User: A leucine sits on a strand, with aromatic residues nearby, in a sulfatase-modifying factor enzyme domain-containing protein from Methylobacteriaceae. How does this antibody Fv meet it?

Target: MQNYNVFCFRSIEGLCCAVPESRAVPPFLGSGRWAFGGKLGATGDAPRDFDDRAAETAVRFNGFYLFQTMDSRFH

Starting design: VH: EVQLVESGAEVKKPGSSVKVSCKASGDIFIIYAYSWVRQAPGQGLEWMGGIFLLVDMTNYAQKFQGRVTITADESTSTAYMELSSLRSEDTAVYYCARVAEFYDGGRLLGFSLDVWGQGTTVTVSS VL: QSALTQPASVSGSLGQSVTISCTGSSSNPDLIAHISWYQQHPGKAPNLMIYDTNRASGVSNRFSGSKSGNTASLTISGLQAEDEADYYCSSGLNILNFVFGGGTKLTVL

Reply: That is target L66, contacted by VH F52, L54 and V55 in CDR-H2. In CDR-H3, VH L108 and F111 rest against F61 on a target helix. Binder residues carry VH or VL, all others are the target's, and numbering is sequential along each chain. Every structure and outcome here is a computed estimate, presumably reasonable but never measured.

User: With this as the template, what do VH F52L and F111L do?

Reply: Predicted affinity decreases. The rings lie against L66 and F61, and with leucines no reliable pose emerges. Lost aromatic surface may be why.

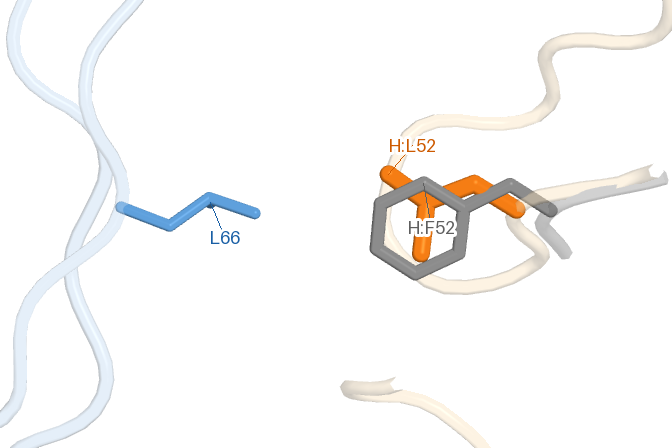
VH F52L beside target L66, with the old side chain gray, the new one orange and the target blue. Each close-up shows one of several predicted models, with close polar atoms joined by dashes; some don't hold up in repeat predictions, and the text doesn't count them.

User: And VH G110L with VL L31G?

Reply: This variant comes out ahead in the prediction and becomes the template. Neither position holds a steady contact before or after, so the effect seems indirect. The pose shifts: VH L108 moves from A58 to L66, VH F111 leaves F61, and VL N94 and I95 reach F61 and F64 respectively.

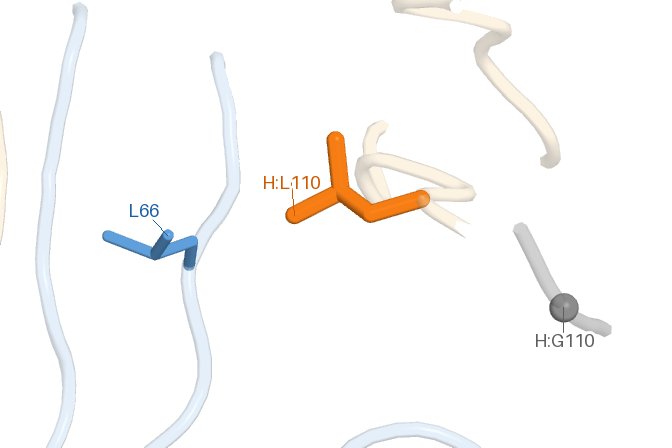
VH G110L and target L66, with the old binder overlaid on the new pose.

User: What about VH G106L and VL N94G?

Reply: Predicted affinity is essentially unchanged, and the template stays. The leucine only grazes D49, as the glycine does, while VL G94 gives up packing against F61 at no evident net cost.

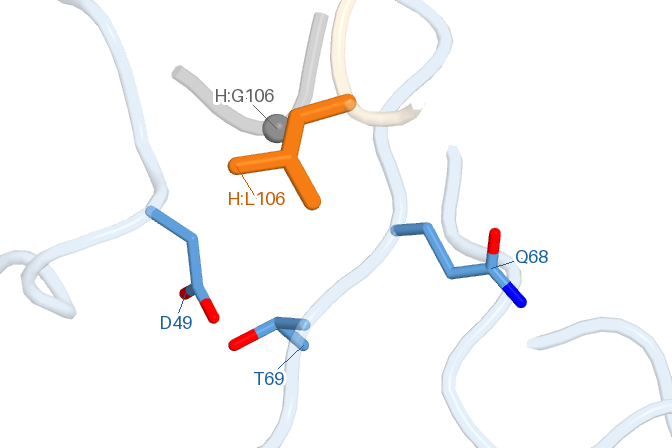
VH G106L with target D49, Q68 and T69.

User: VH F52L and L108N, plus VL L93F?

Reply: Predicted affinity decreases sharply, and no dependable pose remains. Both VH positions cover L66 in the template, so a smaller side chain and a polar amide plausibly weaken that hydrophobic contact. VL L93 only brushes F61 beforehand.

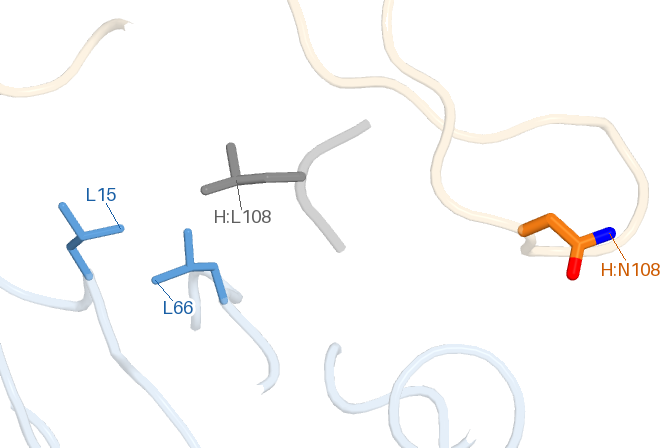
VH L108N with target L15 and L66, the variant overlaid on the earlier pose.

User: How do VH L54R and V55F fare?

Reply: They fall far behind in the prediction, with no trustworthy pose. VH L54 sits among F9, L15, W34 and L66, and VH V55 among F28, F64 and L66. These nonpolar surroundings probably resist a charge, a bulky ring or both.

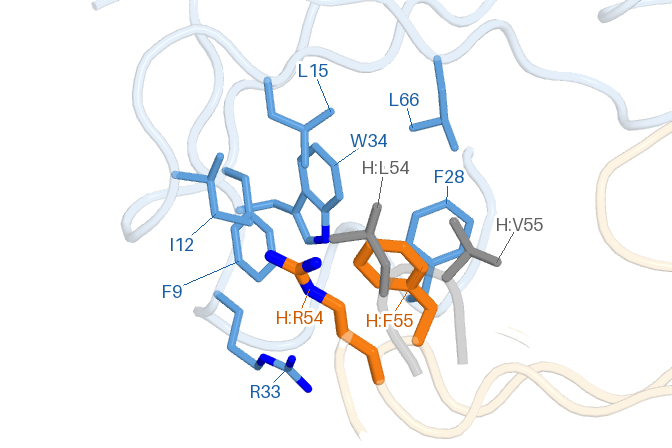
VH L54R and V55F with target F9, L15, F28, W34 and L66.

User: VH I30W with Y103L?

Reply: Predicted affinity decreases. The CDR-H1 tryptophan gains packing against F9 and I12, but VH L103 cannot keep the tyrosine's hydrogen bond to Q68. The shifted pose also separates VH L108 from L66 and VL I95 from F64, perhaps outweighing the gain.

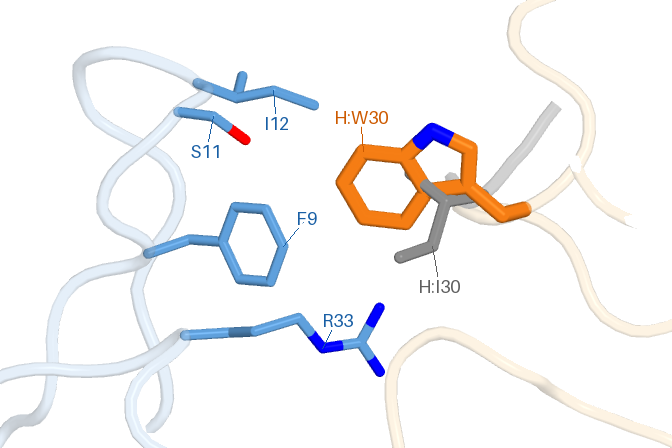
VH I30W with target F9, S11, I12 and R33.

User: What happens with VH V55L and VL I95L?

Reply: The variant comes out far behind in the prediction. VH L55 keeps the valine's partners, but the pose moves, and VL L95 loses F64 and the backbone hydrogen bond to N62. Hydrophobicity hardly changes, so shape seems to matter.

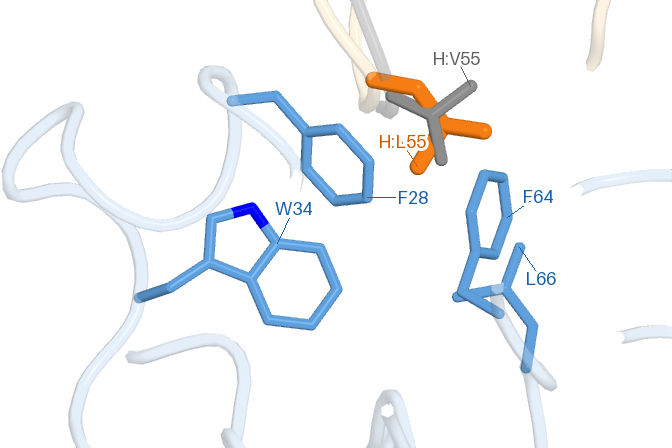
VH V55L with target F28, W34, F64 and L66.

User: VH L54M, G105F and R107L?

Reply: Predicted affinity drops. VH M54 keeps the same neighbors, VH L107 still meets A54 and Y65, and VH F105 only skims the target. The contacts do not explain the decline.

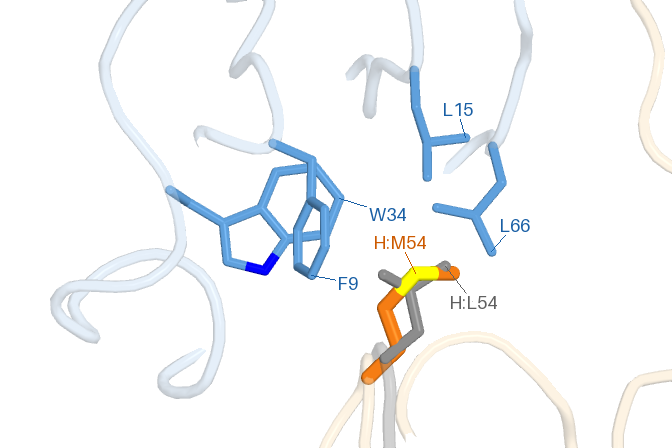
VH L54M with target F9, L15, W34 and L66.

User: Suppose VH V55L comes with VL I95Q?

Reply: Predicted affinity decreases steeply, and the pose becomes uncertain. Both original residues touch F64, which may be poorly served by a longer leucine and a polar glutamine.

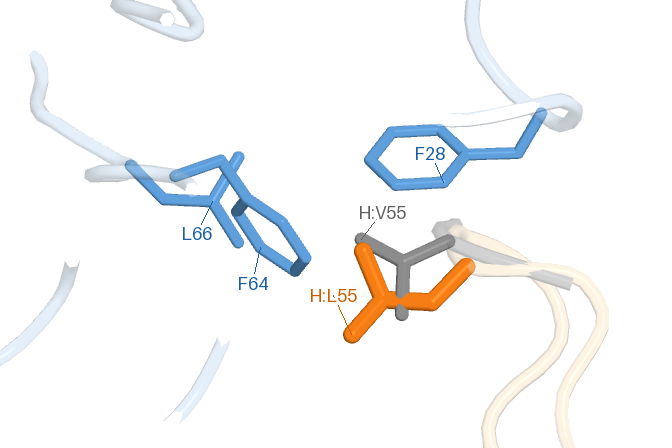
VH V55L with target F28, F64 and L66.

User: VH R107W and VL N94D?

Reply: The pair trails the template in the prediction. Tryptophan trades A54 for L66 and hydrogen-bonds to its backbone, but the aspartate leaves F61. VH L108 also loses L66 and VL I95 loses F64, so lost packing may dominate.

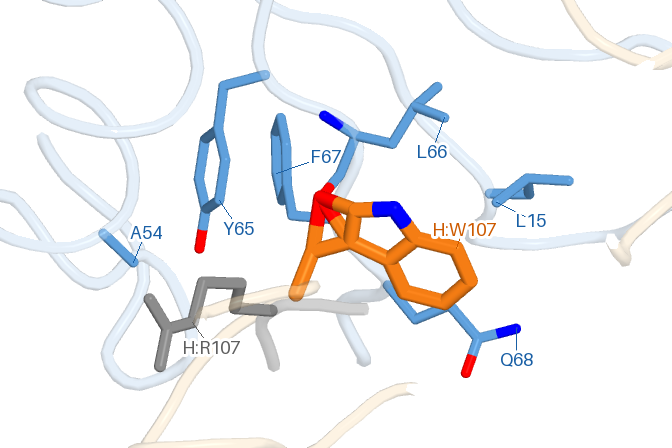
VH R107W with target A54, Y65, L66 and F67.

User: What of VH Y103F and R107E with VL I95N?

Reply: Predicted affinity decreases. VH E107 adds a backbone hydrogen bond to Y65, but VH F103, lacking the hydroxyl, loses the bond to Q68. VL N95 gives up F64 and the N62 bond, and VH L54 leaves L66. The new polar contacts apparently do not compensate.

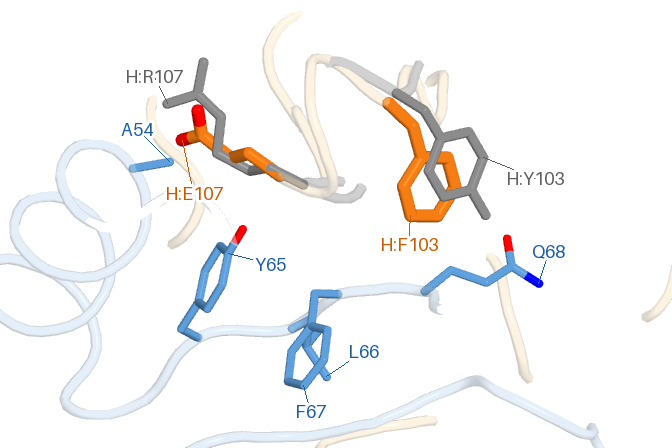
VH R107E and Y103F with target A54, Y65, F67 and Q68.

User: VL G31L and N97R?

Reply: This comes out behind in the prediction. Neither position steadily touches the target, yet VH L108 loses L66, VL I95 loses F64, and VH R107 nears the like-charged R53. Restoring the leucine may undo an indirect benefit, though the new arginine could also be responsible.

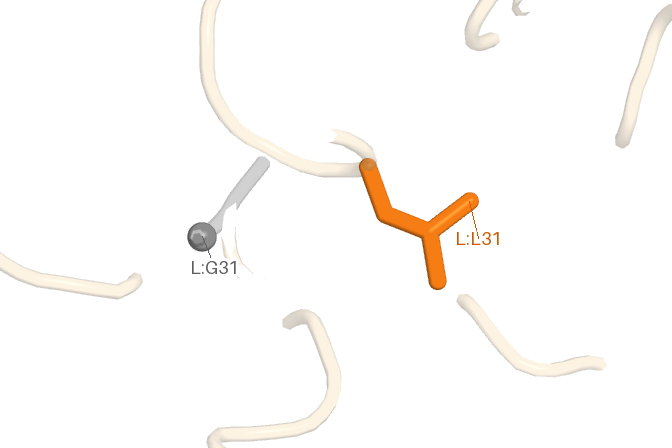
VL G31L, with the old binder overlaid on the new pose and no target residue near enough to draw.

User: VH Y103G and D104N with VL I95M?

Reply: Predicted affinity increases, making this the template. VL M95 preserves the N62 bond and F64 packing. VH G103 gives up Q68 and VH N104 only grazes D49, but in the shifted pose VH R107 pairs backbone to backbone with L66, which VH V55 and L108 release. VL A33 replaces VL N94 against F61. Glycine may let CDR-H3 settle along the strand, though no substitution is isolated.

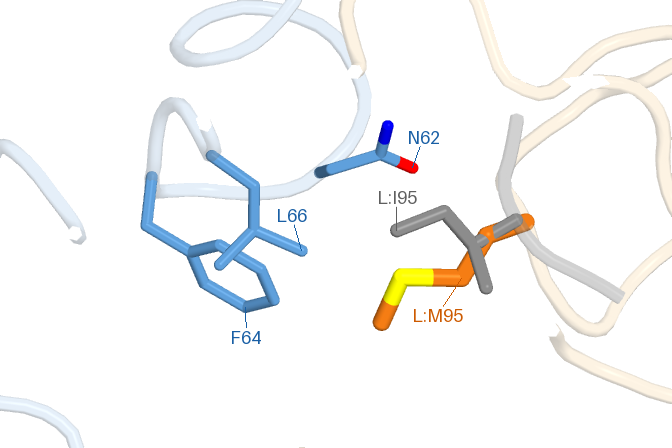
VL I95M with target N62, F64 and L66.

User: VH Y34H, E101F and L109H?

Reply: The prediction puts them behind. The phenylalanine gains L15, while neither histidine finds a steady partner. The pose shifts and VH R107 loses its bond and packing with L66, a likely cost.

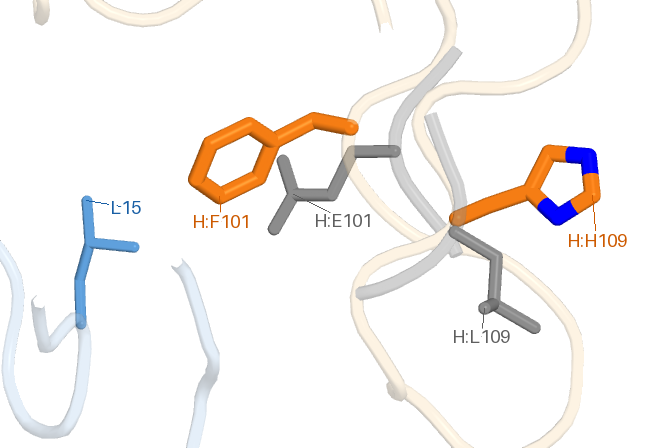
VH L109H and E101F with target L15, the old binder overlaid on the new pose.

User: How about VH V55I and G105L?

Reply: Predicted affinity decreases greatly. Isoleucine keeps F28 and F64, but the backbone hydrogen bonds from VH G105 to Q68 and VH R107 to L66 disappear. That pairing may need a conformation that glycine adopts more easily than leucine.

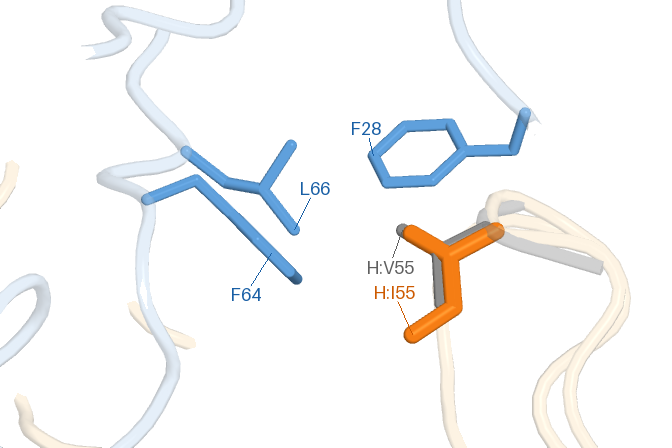
VH V55I with target F28, F64 and L66.

User: VH D56I, M57D and F111L?

Reply: This variant comes out behind in the prediction. VH I56 keeps F28, but VH D57 loses a light touch on F64, and VH L111 lacks the ring's packing against T57 and F61. VH R107 also leaves L66, and new contacts elsewhere seem insufficient.

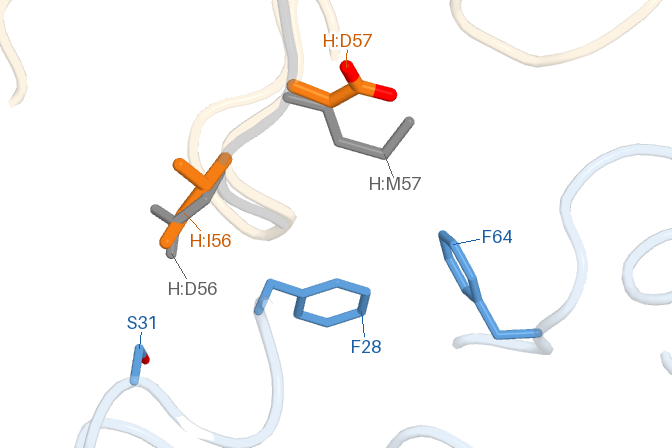
VH D56I and M57D with target F28, S31 and F64.

User: Which design leads overall?

Reply: The template carrying VH Y103G, D104N and G110L with VL L31G and I95M. It comes out far ahead of the start in the prediction, with a confidently modelled interface.

Final design: VH: EVQLVESGAEVKKPGSSVKVSCKASGDIFIIYAYSWVRQAPGQGLEWMGGIFLLVDMTNYAQKFQGRVTITADESTSTAYMELSSLRSEDTAVYYCARVAEFGNGGRLLLFSLDVWGQGTTVTVSS VL: QSALTQPASVSGSLGQSVTISCTGSSSNPDGIAHISWYQQHPGKAPNLMIYDTNRASGVSNRFSGSKSGNTASLTISGLQAEDEADYYCSSGLNMLNFVFGGGTKLTVL

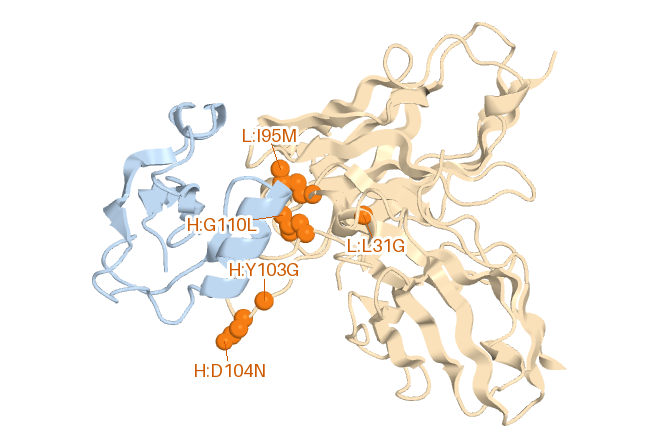
The final complex, with the target pale blue, the binder pale orange and side chains that differ from the start as orange spheres.

User: What does this target want from a binder?

Reply: Since substitutions come in groups, each preference is an inference. The predictions favor a closely fitted hydrophobic CDR-H2: aromatic VH F52 on L66, aliphatic VH L54 among F9, L15, W34 and L66, and small VH V55 against F28 and F64. They also favor a glycine-rich CDR-H3 whose backbone pairs with Q68 and L66 through VH G105 and R107.

On the helix, aromatic VH F111 and VL D30, A33 and H34 surround F61, while methionine or isoleucine at VL 95 spans N62 and F64. Acidic VH E74 and VL D30 form salt bridges with R33 and R60 respectively.

The predictions argue against charge at VH 54, anything larger than valine at VH 55, bulk at VH 105, leucine replacing the rings at VH 52 and 111, and polar amides at VL 95.